The target is a cupin domain-containing protein from Halobacteria, possibly just one domain of it. Its binding site spans strands and loops, with leucines lying among charged side chains.

Target sequence: MSDEYSIVRVDDVEPKPSKSSGTDHVDLVEQLGCTEMRPKVWYLSPGDAMSYHRQTEQEELYYVLRGPGRMKIAGELLDVPEGTAVRIPPETNRQVLNDTDSEHVWLIVGAPPATDDGRPASGDD

Starting nanobody: QVQLVESGGGLVQAGGSLRLSCAASGFSLRIIEYWWYRQAPGKEREWVAAITAKHGTTWYADSVKGRFTISRDNAKNTVYLQMNSLKPEDTAVYYCNVLAIIGGRGAEEYWGQGTQVTVSA

Predicted complex (target, then binder):
Amino acid sequence: MSDEYSIVRVDDVEPKPSKSSGTDHVDLVEQLGCTEMRPKVWYLSPGDAMSYHRQTEQEELYYVLRGPGRMKIAGELLDVPEGTAVRIPPETNRQVLNDTDSEHVWLIVGAPPATDDGRPASGDD
Amino acid sequence: QVQLVESGGGLVQAGGSLRLSCAASGFSLRIIEYWWYRQAPGKEREWVAAITAKHGTTWYADSVKGRFTISRDNAKNTVYLQMNSLKPEDTAVYYCNVLAIIGGRGAEEYWGQGTQVTVSA
């Protein structure tokens, strides 16, 4: 039987580059064995951009662990200061980017669980 | 100020190819990402392809995947769209868009004026 809970110190895990954007991340689904959510910690160096994309099933929570943060949501570029939470429903186009000279760190959580749920942004936005 | 100049549009027969270019210029310009969009008559503008400047990572709309290839030349601040196996449905005005920083923080989007692509049957 697996444990009822799991603990990981994210700083002890080596980040891996994402195939979709090349940005570094720690996949907490793998590290913690999550079943109901898909949390990841993302590390953006200056000039990094994640894909401008949408989800088809998952609602996502974006939280800025180390800012300042910047997002494009539904075509609008927004400042997202450190400590800010953003909820994005499925189908809404979104992109996280780092247009500053320092590293940004984000927690991004999707639910319900789905693999390969991201799709390129729709041409409508 | 940033200026974008698209080129390479024109009239082509179905099954043919075109290569679009978009050169960006501006003082102290740092491009984060390049985009191609298109808008057919009576339709909303739609995203076609994107490429990041730093990593060269690419994304394509399903309707063009396998037929179109986006690339960039960072030394020239230029993005390209190689369009192969063109269909009449690809007929549209094609716009480039860049997400870029000028002189500091606060990247902004900049749009070209568009170039017409017409694919005849």

Numbering runs sequentially along each chain, without an antibody scheme, and substitutions always belong to the binder. All structures and outcomes here are computational predictions, not measurements. Each variant is built on and compared with the reference, the best design so far.

## Variant 1

Problem: True or false: I32P, R105Y and G106S weaken predicted binding.

Solution: True, greatly. In CDR1, I32 originally rests against target D99, while CDR3 positions 105 and 106 make little contact. The variant has no reliable docking. Proline may distort CDR1, but its effect is not isolated.

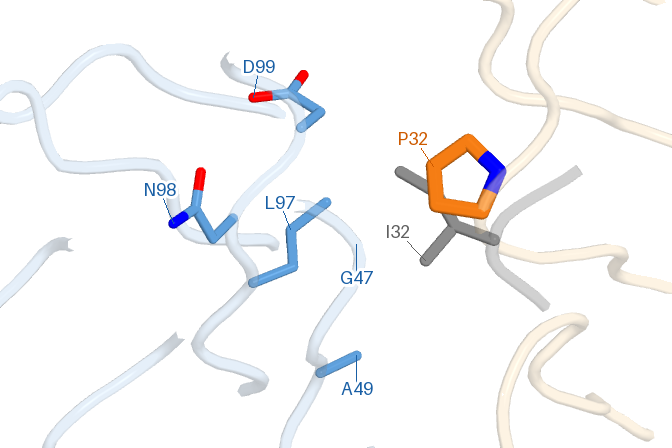
I32P near target G47, L97 and D99, with the old side chain gray, the new one orange and target residues blue. Throughout, dashed lines are the polar contacts of just the one model drawn; only those that persist from model to model count as bonds in the text.

## Variant 2

Problem: What consequence do R30K and T52G have for binding?

Solution: Predicted binding weakens, and placement becomes uncertain. R30 in CDR1 forms a salt bridge with target D101, and T52 in CDR2 grazes target A49. Lysine keeps the charge but may lack arginine's reach.

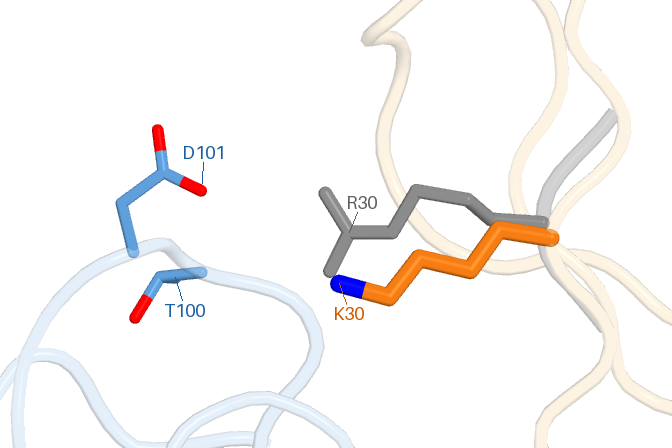
R30K beside target T100 and D101.

## Variant 3

Problem: T57I with G106S: keep or toss?

Solution: Keep; predicted binding improves, making this the reference. In CDR2, position 57 gives up a hydrogen bond to the backbone of target S21, but isoleucine lies against both S20 and S21. Position 106 still only brushes the target, so the added nonpolar contact is the likelier explanation.

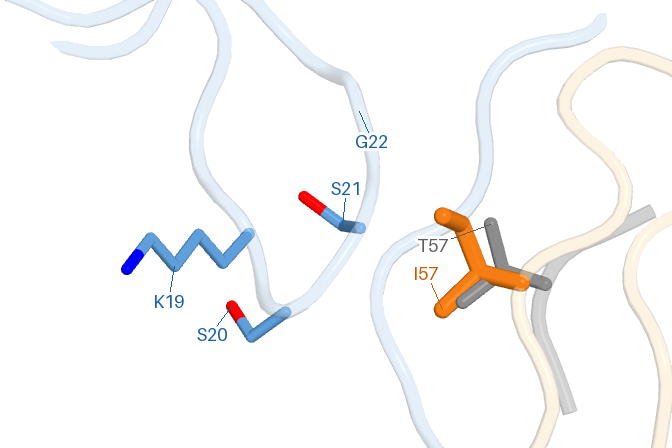
T57I beside target S20, S21 and G22.

## Variant 4

Problem: Characterise the effect of S106R and E109L.

Solution: Favourable: modelled binding improves, and both carry forward. Where serine hardly reached, R106 forms a salt bridge with target D99 and hydrogen bonds to the target's P68 and G69 backbone. These plausibly outweigh the nearby positive charge of target R70.

Also in CDR3, position 109 trades its salt bridge with target K72 for nonpolar contact with K72 and L77. Binder E108 gains a salt bridge with target R70. Neither substitution can take sole credit.

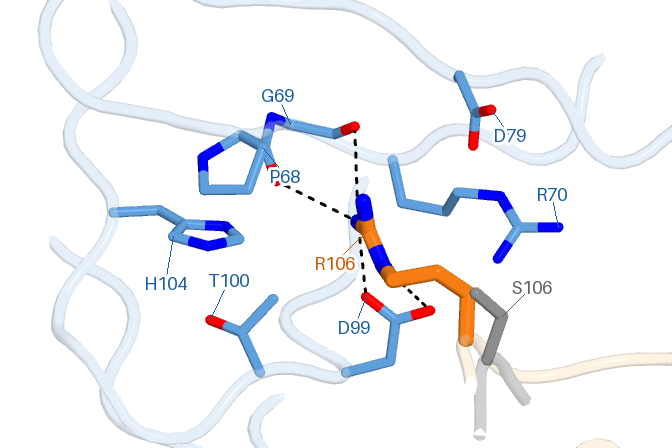
S106R among target P68, G69, R70 and D99.

## Variant 5

Problem: True or false: with H55E and I101Y, the binder no longer matches the reference.

Solution: True; predicted binding is much weaker, with no dependable complex. H55 in CDR2 hydrogen-bonds to target D48, which would probably repel glutamate. I101 in CDR3 sits against target D99, where tyrosine may be too bulky.

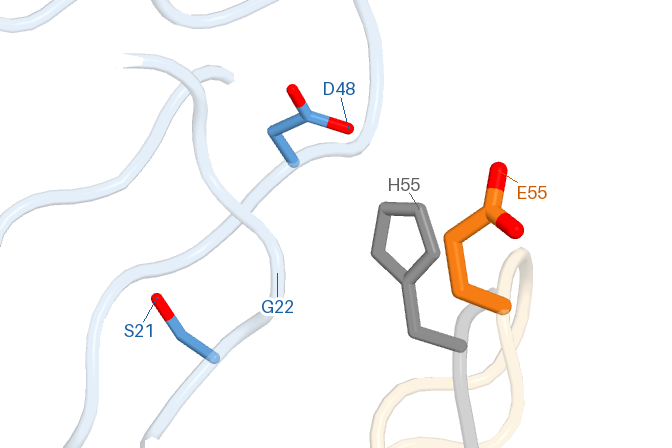
H55E near target S21, G22 and D48.

## Variant 6

Problem: What do H55L and N97E do to binding?

Solution: Predicted binding falls sharply. Leucine cannot make histidine's hydrogen bond and only skims target S21 and D48. Binder R106 also loses its bond to target G69. Position 97 in CDR3, previously without a stable contact, gains a salt bridge with target K72, but one new charge pair does not ensure a better interface.

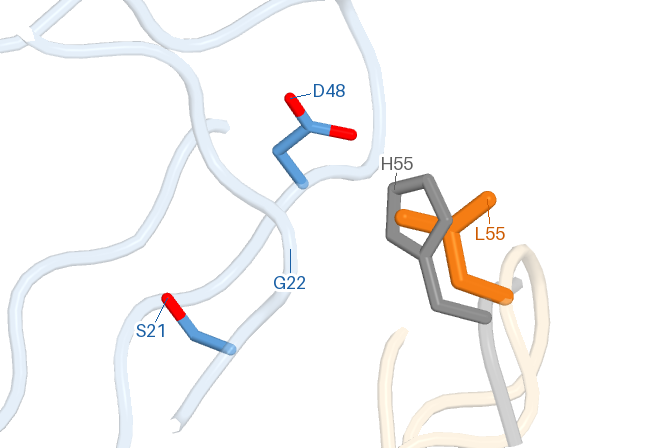
H55L near target S21, G22 and D48.

## Variant 7

Problem: L99I with A107P: keep or toss?

Solution: Toss; predicted binding is far worse, and no convincing arrangement emerges. In CDR3, L99 nestles against target L77 and L97, while the A107 backbone hydrogen-bonds to target R70 and D99. Proline lacks a backbone NH, and isoleucine branches differently, so either could spoil the fit.

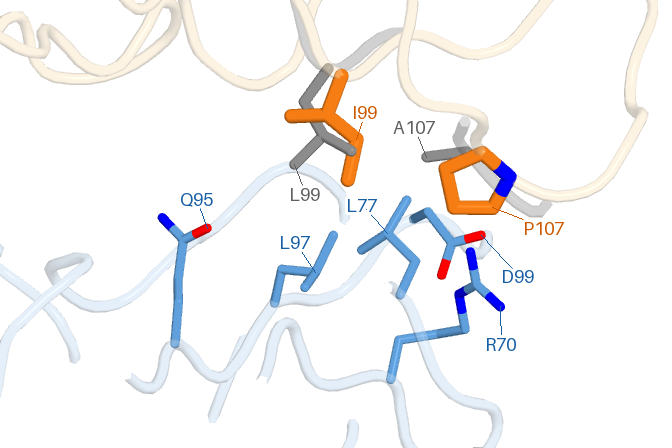
A107P and L99I near target R70, L77, L97 and D99.

## Variant 8

Problem: Characterise the effect of E33G and E108I.

Solution: Strongly unfavourable in the prediction, which cannot place the binder reliably. E33 in CDR1 hydrogen-bonds to target Q95, and E108 pairs with target R70. Neither replacement side chain can make these polar links.

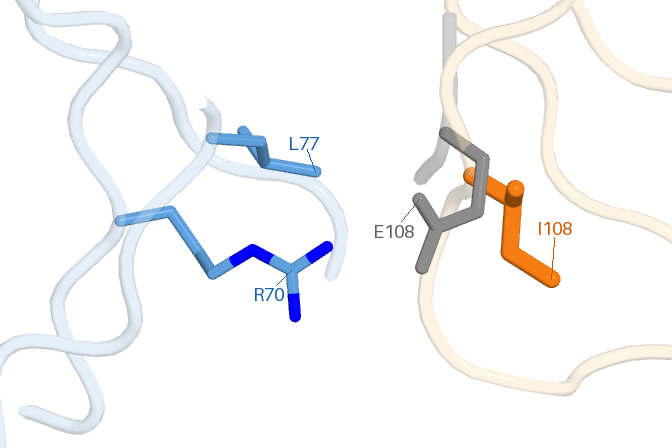
E108I beside target R70 and L77.

## Variant 9

Problem: True or false: R30K, R106H and A107D reduce expected binding.

Solution: True, and the binder shifts. K30 loses the salt bridge with target D101. H106 hydrogen-bonds to target R70 and touches L77, but lacks arginine's salt bridge and backbone bonds. D107 loses alanine's contacts, perhaps repelled by target D99.

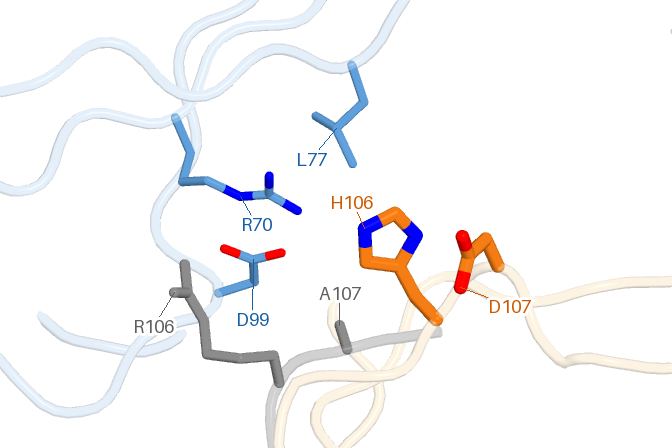
R106H and A107D near target R70, L77 and D99, with the old binder laid onto the new pose.

## Variant 10

Problem: What follows from T52D, I57V and R106G?

Solution: Predicted binding becomes much weaker, without a trustworthy docking. Glycine removes the side chain linking position 106 to target P68, G69 and D99. Valine offers target S21 less surface, and D52 adds negative charge near the target's acidic D48 loop. Any could contribute.

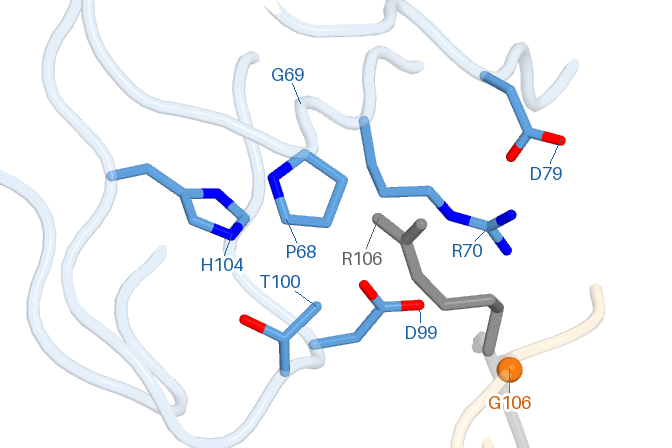
R106G among target P68, G69, R70 and D99.

## Variant 11

Problem: R30K, L99W and A107D: keep or toss?

Solution: Toss; modelled binding drops steeply as the binder moves. W99 retains leucine's contacts with target L77 and L97 and adds a hydrogen bond to target D99. However, K30 and D107 again lose their predecessors' partners, and R106 loses its bond to target P68. Tryptophan's own effect remains unclear.

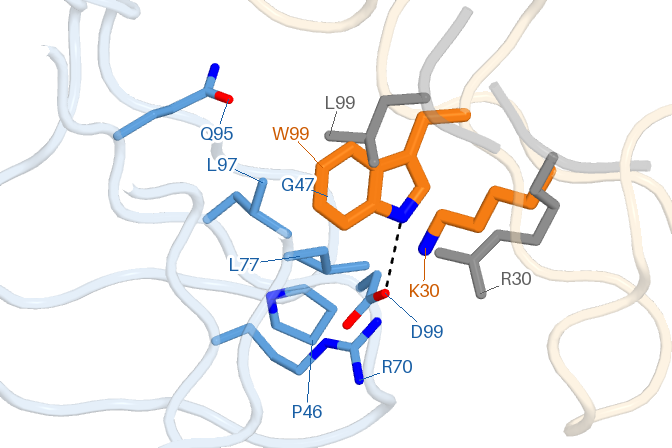
L99W and R30K near target P46, L77, L97 and D99.

## Variant 12

Problem: Characterise the effect of I101P and R106G.

Solution: Very unfavourable: predicted binding suffers, and the binder's position is unresolved. Both original residues contact target D99. Losing arginine's bonds while altering backbone flexibility at two places may unsettle CDR3.

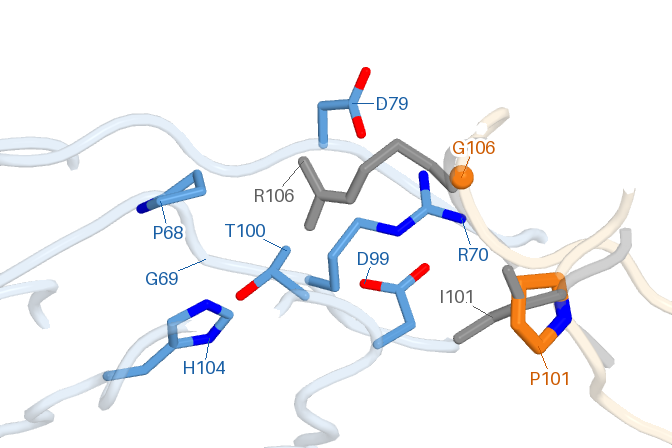
R106G, from the variant with I101P, near target P68, G69 and D99.

## Variant 13

Problem: True or false: with E33D, W59M and I101V, the binder falls behind the reference.

Solution: False; it is predicted to bind better and becomes the reference. D33 keeps the hydrogen bond to target Q95, and V101 still meets target D99. In CDR2, M59 keeps tryptophan's contact with target P120 but releases S51.

Elsewhere, R30 gains a hydrogen bond to the target's D99 backbone, K54 gains one to target S45, and I32 meets target G47. The three smaller side chains may together let the binder settle closer.

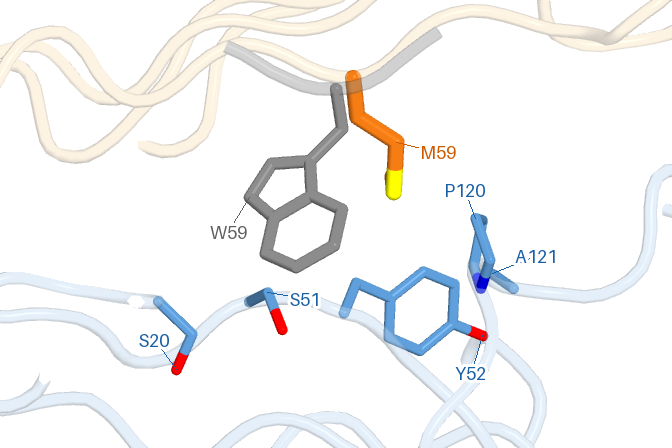
W59M near target S51, Y52 and P120.

## Variant 14

Problem: What consequence do K54G and R106G have?

Solution: Expected binding weakens greatly, leaving no credible complex. K54 in CDR2 hydrogen-bonds to target S45 and P46 and forms a salt bridge with target D48. In the reference, R106 pairs with both target D79 and D99. The glycines remove two positive side chains that probably anchor separate loops.

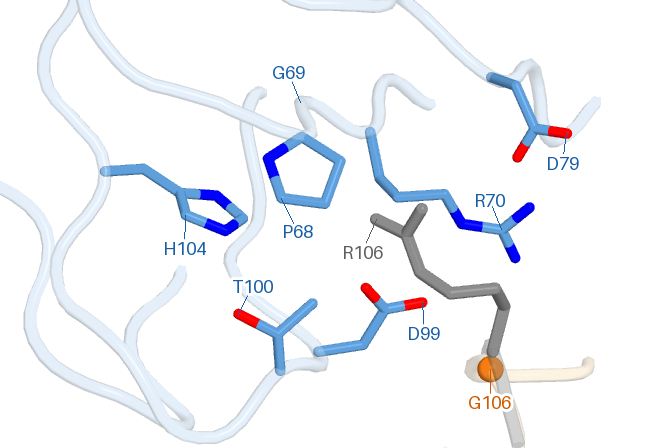
R106G near target R70, D79 and D99.

## Variant 15

Problem: M59F with R106Q: keep or toss?

Solution: Toss; predicted binding is much poorer. F59 touches target S51 instead of P120. Q106 hydrogen-bonds to target D79, but arginine's salt bridges and backbone bonds disappear, suggesting that polarity alone is insufficient. Binder E108 and L109 also lose target R70 and L77, respectively.

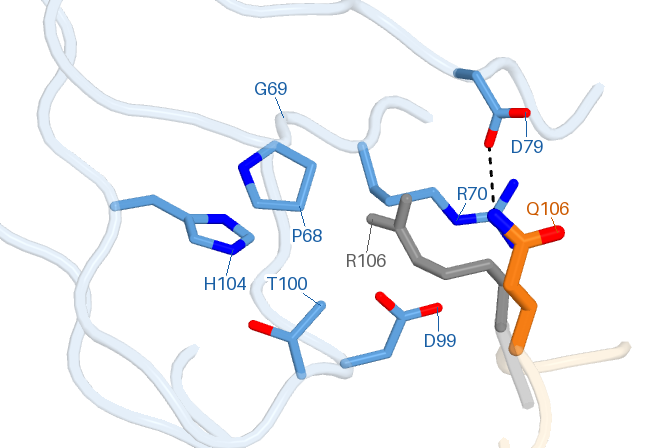
R106Q among target P68, G69, D79 and D99.

## What the predictions favour

The best design is variant 13, predicted to bind far better than the start, with a confidently modelled interface. It carries E33D, T57I, W59M, I101V, G106R (by way of serine) and E109L.

Final nanobody: QVQLVESGGGLVQAGGSLRLSCAASGFSLRIIDYWWYRQAPGKEREWVAAITAKHGITMYADSVKGRFTISRDNAKNTVYLQMNSLKPEDTAVYYCNVLAVIGGRRAELYWGQGTQVTVSA

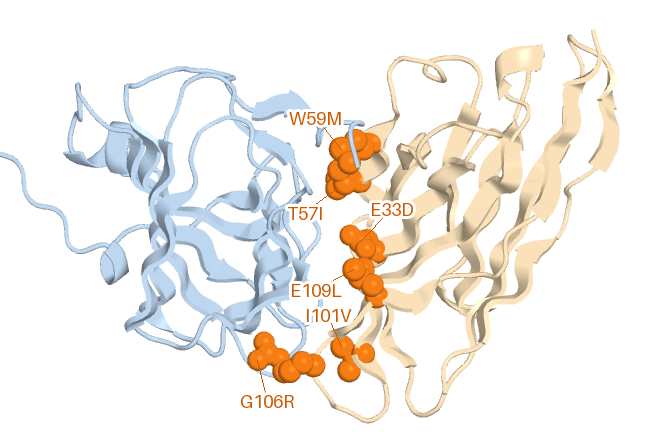
The final complex, with the target pale blue, the binder pale orange and side chains that differ from the start as orange spheres.

Because substitutions come in groups, individual preferences are inferences. The predictions favour positive binder residues facing the target's aspartates: R106 at D79 and D99, K54 at D48, and R30 at D101. Binder H55 supplies a hydrogen bond to target D48, while acidic D33 and E108 meet target Q95 and R70.

Moderate-sized nonpolar side chains appear to suit the remaining contacts: binder L99 and L109 at the target's L77 and L97 patch, I57 at target S21, M59 at target P120, and V101 and A107 at target D99.

The predictions argue against giving up arginine at binder position 106 or 30, putting acids near target D48 or D99, and introducing proline or glycine at contacting loop positions.